A tyrosine in a loop just beyond the end of a β-strand is the landmark of this site on a restriction endonuclease from Megamonas, whose sequence here may represent only one domain. The binder is an antibody Fv, with VH and VL each numbered sequentially rather than by an antibody scheme. All structures and outcomes below are predictions from a structural model, plausible but untested by experiment.

The target sequence is: MKTYIECKYWNSNKTIGREEIQKLAGAAMMDGVKNAIFITTSTYNENAFETARALNKNGFNINLWTTKDLLAFINK

The starting design is: VH: EVKLQESGPSLVKPSQTLSLTCSVTGDSVSSDHWSWIRQFPGNRLEYMGFVDTDGVTVYNPSLKSRISITRDTSKNQYYLDLNSVTTEDTAVYYCANLDGIYWGQGTTVTVSS VL: DIELTQSPATLSVTPGNSVSISCRASQSDPDIIIKADKFWYQQKSHESPRLLIKYVTTLESGIPSRFSGSGSGTDFTLSINSVETEDLAVYFCQQDGILVPTFGGGTKLEIK

Here is the predicted structure of the unmutated complex.
Amino acid sequence: MKTYIECKYWNSNKTIGREEIQKLAGAAMMDGVKNAIFITTSTYNENAFETARALNKNGFNINLWTTKDLLAFINK
Amino acid sequence: EVKLQESGPSLVKPSQTLSLTCSVTGDSVSSDHWSWIRQFPGNRLEYMGFVDTDGVTVYNPSLKSRISITRDTSKNQYYLDLNSVTTEDTAVYYCANLDGIYWGQGTTVTVSS
Amino acid sequence: DIELTQSPATLSVTPGNSVSISCRASQSDPDIIIKADKFWYQQKSHESPRLLIKYVTTLESGIPSRFSGSGSGTDFTLSINSVETEDLAVYFCQQDGILVPTFGGGTKLEIK
């Protein structure tokens, strides 16, 4: 099953918002892919989470991770 | 003006721990993501790991059991410890921020008997 | 994990001519498609690497406009228009990875 992973290693002053999540989902959709993970060294604002939730209600599987989430996953 | 400076031994014996310090001036060590990168003879670069602004560390899997990166905000420094070195760890070691804008001048470490 | 294949390994060019260096990202799992920021560095003899291009196309502050970046998908390119003698260096591509960034193997630019 194909998965899109987007990595943004931005400095701590730049928050990931709706537009970045929409771009990832759009790229995945054009390739017929529903699974996507966004990984950042920064943070997400509430609009990013809201957008991911809306996409997931419509058949996507979008996960928004920070470096803490990434490490928790790989250390299982 | 942000400046990074590596310091530590230039010669380390096999099986010992390589320990390096990066001194940061012009910015707080808690305000950016800070990396260690090494360059082998023959120019190949290897990203060793970084510490994020929250103190979370991410390591290159090739080094995961041997590497530790820590920081000390009161001294405005961050550190590399690489355990159980071999001659294959001979390299120039750089500190840098994750964005690649600021680099130290590099310190040559030779692992030899 | 991601491998960056950089080509050519060596270029030799007469000042005033233009060159391009290419970098291709590949990975062992065809079911994982990675979209990550891509960068170019210059390293002159006895110096630290210097960031030239960030985010595929954006010139870092202070970099001459004869340097440019382009690319789509897994392929990205550094172009140097009208090469100058001070451009003698090794050039590295880099891509952000899932864990740590990955560097290409380097391209040595020689000036005739």

That tyrosine, target Y9, is surrounded by VH F50 and L98 and by CDR-L3. CDR-L1 runs alongside the preceding strand, pairing its backbone with target T3, I5 and C7, while CDR-H2 rests on the helix bearing target T67, K68 and L71. This design is the first baseline, and each new design is made from and compared with the baseline of the moment.

The first design carries VL A36Y, at a CDR-L1 alanine that only grazes target C7. Predicted binding is weaker, and the mutation is dropped. The tyrosine packs against C7, and VH D99 gains a hydrogen bond to the backbone of target N11, but VL D31 loses target M1 and VL K35 loses target Y4. The large ring may disturb the way the loop lies along the strand.

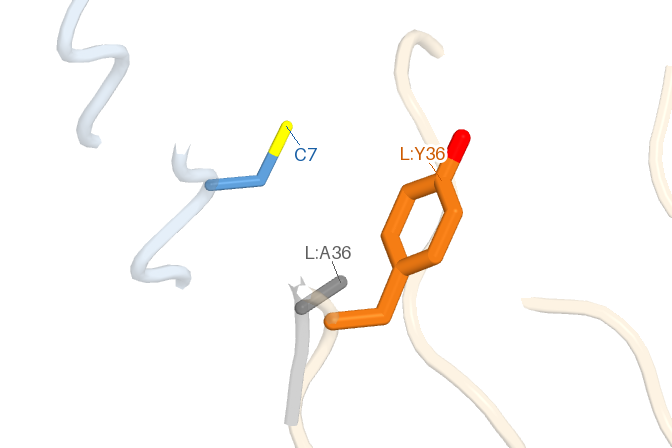
VL A36Y beside target C7, with the old side chain in gray, the new one in orange and the target in blue. In every panel, a dashed line is a polar contact in that particular model; the description keeps to bonds found in a majority of the models.

VH S31Q lengthens a CDR-H1 serine that lies at the margin of target S12. The design scores about level with the baseline, which stays. Glutamine makes no more contact than serine, suggesting that this side chain faces mostly solvent.

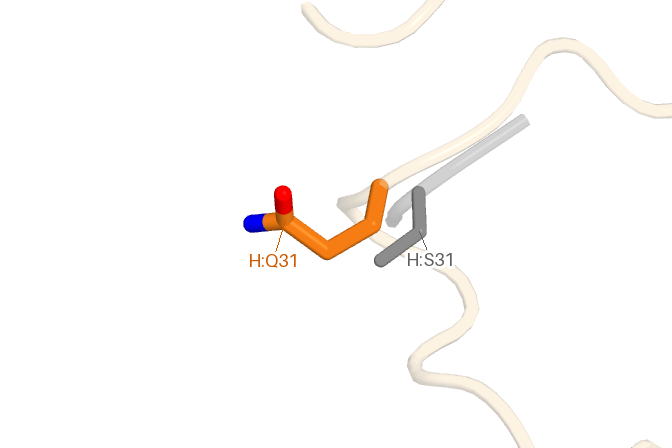
VH S31Q, with no target residue near enough to be drawn.

VL K35M replaces a CDR-L1 lysine that packs against target Y4, E6 and A27 and pairs its backbone with I5 and C7. The mutation is predicted to stabilize the complex and enters the baseline. Methionine keeps all these contacts, although VL D31 slips off target M1. The likely explanation is that the position mainly uses the lysine's hydrocarbon stem, and methionine offers similar reach without a charge to be partly buried.

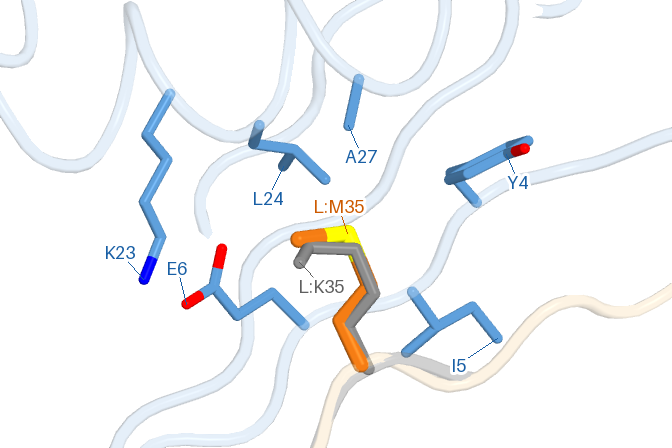
VL K35M among target Y4, I5, E6, K23, L24 and A27.

The next design, VL I32V+L99I, alters an isoleucine lying on target I5 and a CDR-L3 leucine lying on target L70 and I74. Predicted binding is essentially unchanged, and neither mutation is kept. Valine still reaches I5, while the new isoleucine retains I74, gives up L70 and hydrogen-bonds to Y9 through its backbone. Both exchanges preserve aliphatic character, which may be enough here.

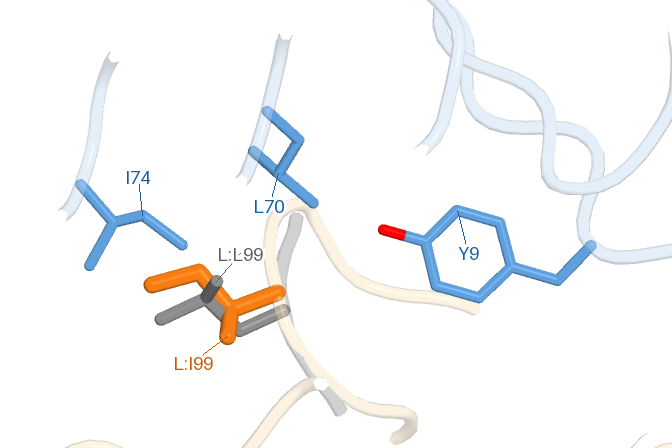
VL L99I with target Y9, L70 and I74.

VH D32G+VL I34S removes a CDR-H1 aspartate that hydrogen-bonds to and packs against target N11, along with an isoleucine that merely brushes target I5. By the model, this design is less likely to bind, so it is set aside. Glycine hardly reaches N11, serine remains marginal to I5, and VH H33 loses both its contact with N11 and its hydrogen bond to the W10 backbone. A new salt bridge from VH D54 to target K68 and a restored contact between VL D31 and target M1 do not compensate. A looser hold on the target loop is a plausible cause, but the two mutations cannot be judged separately.

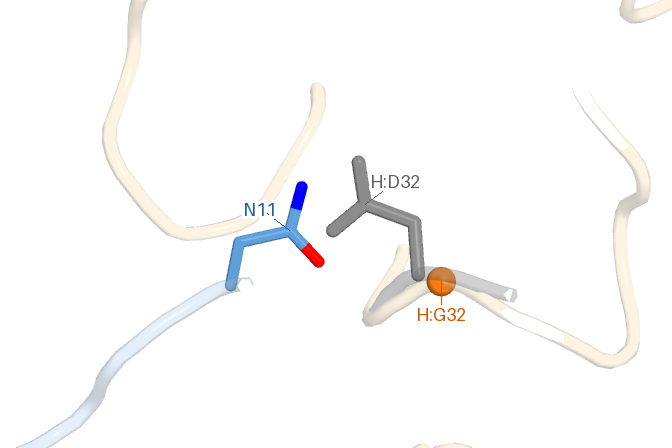
VH D32G next to target N11.

In CDR-H2, VH D54Y changes an aspartate that has only slight contact with target K68. The design scores much like the baseline and is not retained. The tyrosine just skims target T43, so its ring apparently finds little surface to cover.

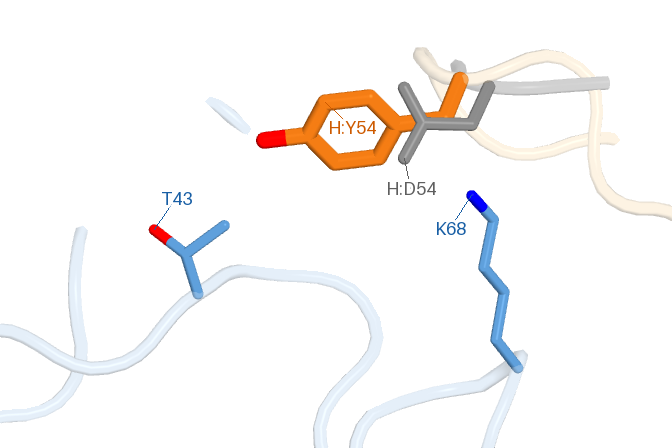
VH D54Y with target T43 and K68.

VL D31R reverses the charge of a residue whose backbone pairs with target T3. The model sees no real difference in binding, and the aspartate stays. Arginine preserves the pairing, while VH H33 loses its contact with target N11. A main-chain interaction would explain this indifference to charge.

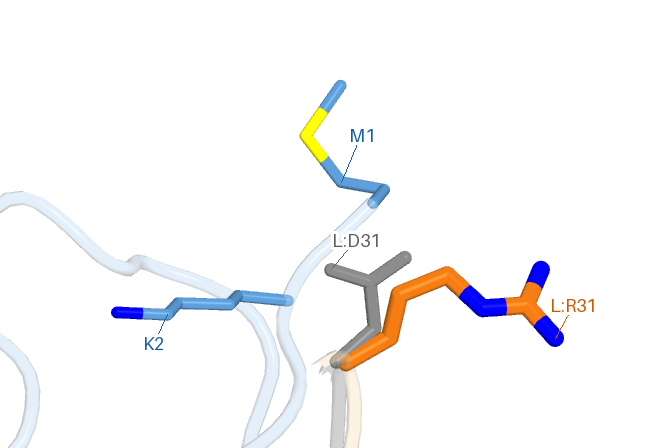
VL D31R near target M1 and K2.

VH D99H concerns a CDR-H3 aspartate that packs against target N11 and hydrogen-bonds to its backbone. Predicted binding is stronger, and this design becomes the baseline. Histidine turns to target Y9 instead, packing against it and hydrogen-bonding to its backbone. Imidazole probably suits the spot because it combines a flat packing face with a polar nitrogen, at a lower cost of burial than a carboxylate.

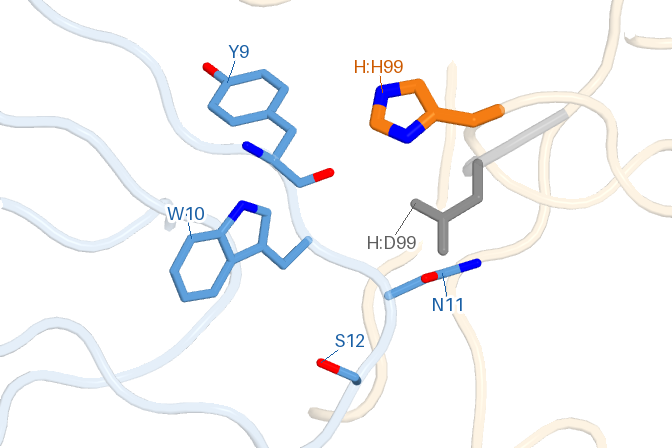
VH D99H beside target Y9, W10, N11 and S12.

VL I33R replaces an isoleucine that lies against target K2 and Y4 and pairs its backbone with T3 and I5. The design is predicted to bind worse and is discarded. Arginine keeps the pairing, packs against and hydrogen-bonds to Y4, and forms a salt bridge with the target's own D31, but it also brings positive charge close to K2. That repulsion, together with the loss of a branched hydrophobic residue well suited to a strand, may outweigh the polar gains.

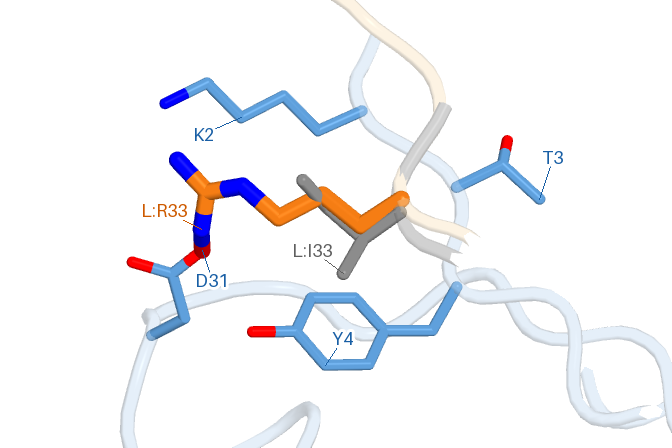
VL I33R with target K2, T3, Y4 and D31.

VH T53S+VL P101W changes a CDR-H2 threonine and a CDR-L3 proline, neither of which touches the target consistently in the baseline. The design scores above the baseline, and both mutations are carried forward. The serine makes no lasting contact either, but the tryptophan packs against target Y9, as VL D96 now does too. Fuller enclosure of Y9 is an attractive explanation, although neither mutation is tested alone.

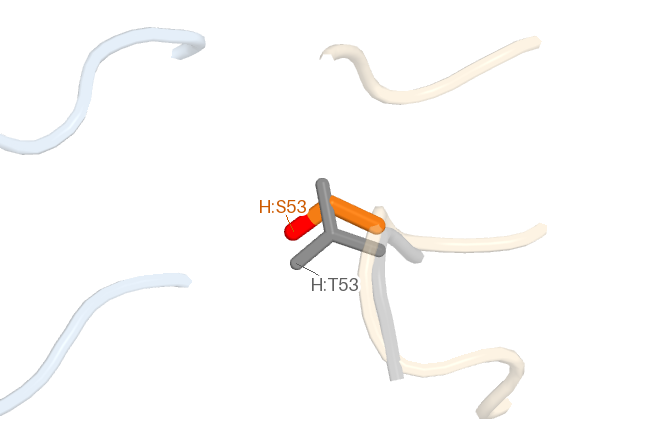
VH T53S, with no target residue within drawing range.

VH D52S shortens a CDR-H2 aspartate that hydrogen-bonds to target T67. Predicted stability stays about the same, and the baseline stands. Serine has no persistent contact with the target, so the lost bond seems to contribute little, perhaps because water can replace it.

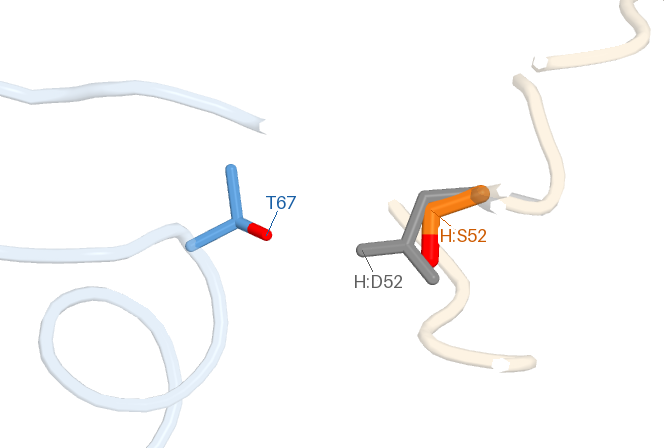
VH D52S and target T67.

VL M35N puts a short amide in place of the methionine lying on target Y4, E6 and A27. The mutation is predicted to destabilize the complex, so methionine remains. Asparagine keeps the backbone pairing and both contacts and hydrogen-bonds to E6, and VL D31 regains target M1, but the packing on Y4 and A27 is gone. Together with the lysine result, this suggests that the position needs both length and nonpolar character.

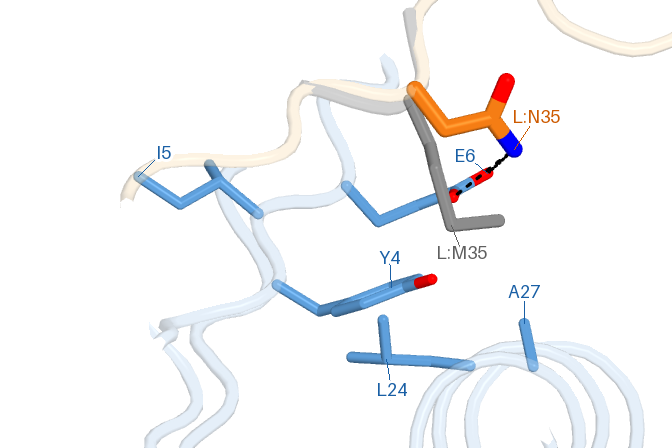
VL M35N among target Y4, I5, E6, L24 and A27.

VL M35K+W101P restores the starting residues in place of that same methionine and the tryptophan on target Y9. The design scores below the baseline and is not kept. Lysine reproduces the methionine's contacts and VL D31 again touches target M1, but proline leaves Y9, and VH H99 loses its hydrogen bond to the Y9 backbone. The result fits the earlier preference for methionine and therefore cannot establish what the tryptophan contributes by itself.

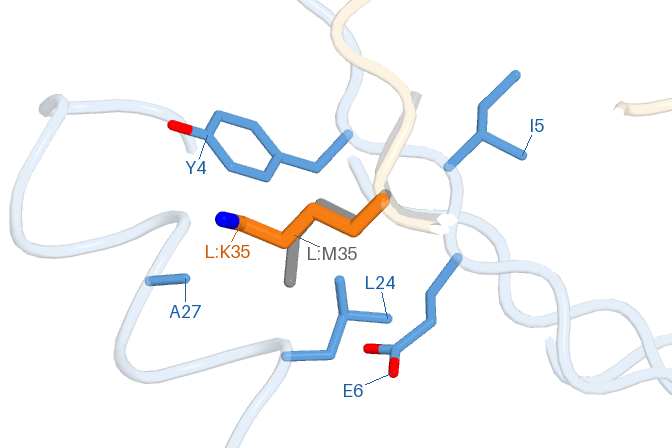
VL M35K with target Y4, I5, E6, L24 and A27.

VL A36Y is now made on the current baseline, where the alanine still only grazes target C7. Predicted binding is much weaker, and the alanine is retained. This time the tyrosine finds no stable contact. VH H33 gains a hydrogen bond to the backbone of target T41, VL M35 reaches target L24, and VL D37 packs against target K8, but these gains do not explain the drop. In both backgrounds, a bulky ring may be hard to accommodate in the paired loop.

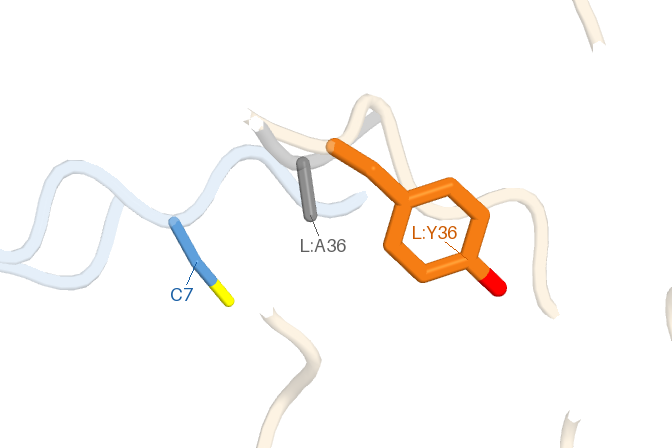
VL A36Y in the current baseline, with target C7.

VL I98V trims a CDR-L3 isoleucine that packs against target I5, I39 and L70 and hydrogen-bonds to Y9 through its backbone. The design is predicted to bind about equally well, leaving the baseline unchanged. Valine keeps every contact, so either branched side chain appears adequate for this hydrophobic patch.

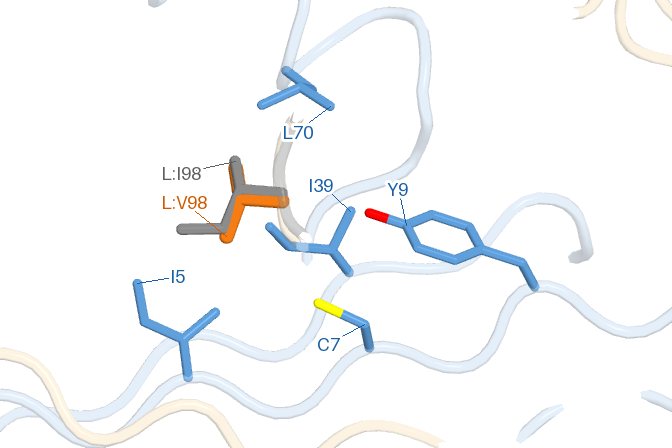
VL I98V among target I5, C7, Y9, I39 and L70.

The best design overall combines VH T53S+D99H with VL K35M+P101W. It scores far above the starting design, and its interface is predicted with confidence.

Its sequence is: VH: EVKLQESGPSLVKPSQTLSLTCSVTGDSVSSDHWSWIRQFPGNRLEYMGFVDSDGVTVYNPSLKSRISITRDTSKNQYYLDLNSVTTEDTAVYYCANLHGIYWGQGTTVTVSS VL: DIELTQSPATLSVTPGNSVSISCRASQSDPDIIIMADKFWYQQKSHESPRLLIKYVTTLESGIPSRFSGSGSGTDFTLSINSVETEDLAVYFCQQDGILVWTFGGGTKLEIK

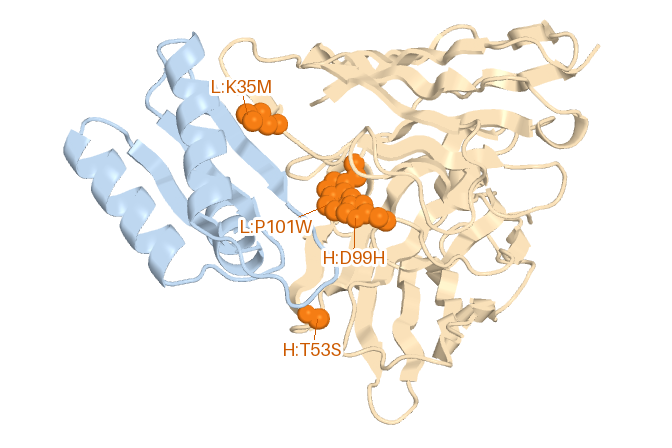
The final complex, with the target in pale blue, the binder in pale orange and the side chains that differ from the start as orange spheres.

For this target, the predictions favor a binder that pairs with the strand from T3 to C7 and encloses Y9. Along the strand, they prefer a branched hydrophobic residue at VL 33, a long, uncharged, nonpolar one at VL 35 to cover target Y4 and A27, and a small one at VL 36. Around Y9, they favor histidine at VH 99 and, less certainly, tryptophan at VL 101. Aliphatic residues at VL 32, 98 and 99 cover target I5, I39, L70 and I74 and tolerate the conservative exchanges tried, while VH 31, 52 and 54 and VL 31 appear permissive.

The model argues against a positive charge at VL 33 beside target K2, a short polar or charged residue at VL 35, a bulky ring at VL 36, and stripping the side chains from VH 32 and VL 34 together. At this site, an added hydrogen bond or salt bridge is not expected to repay the loss of well-placed nonpolar packing.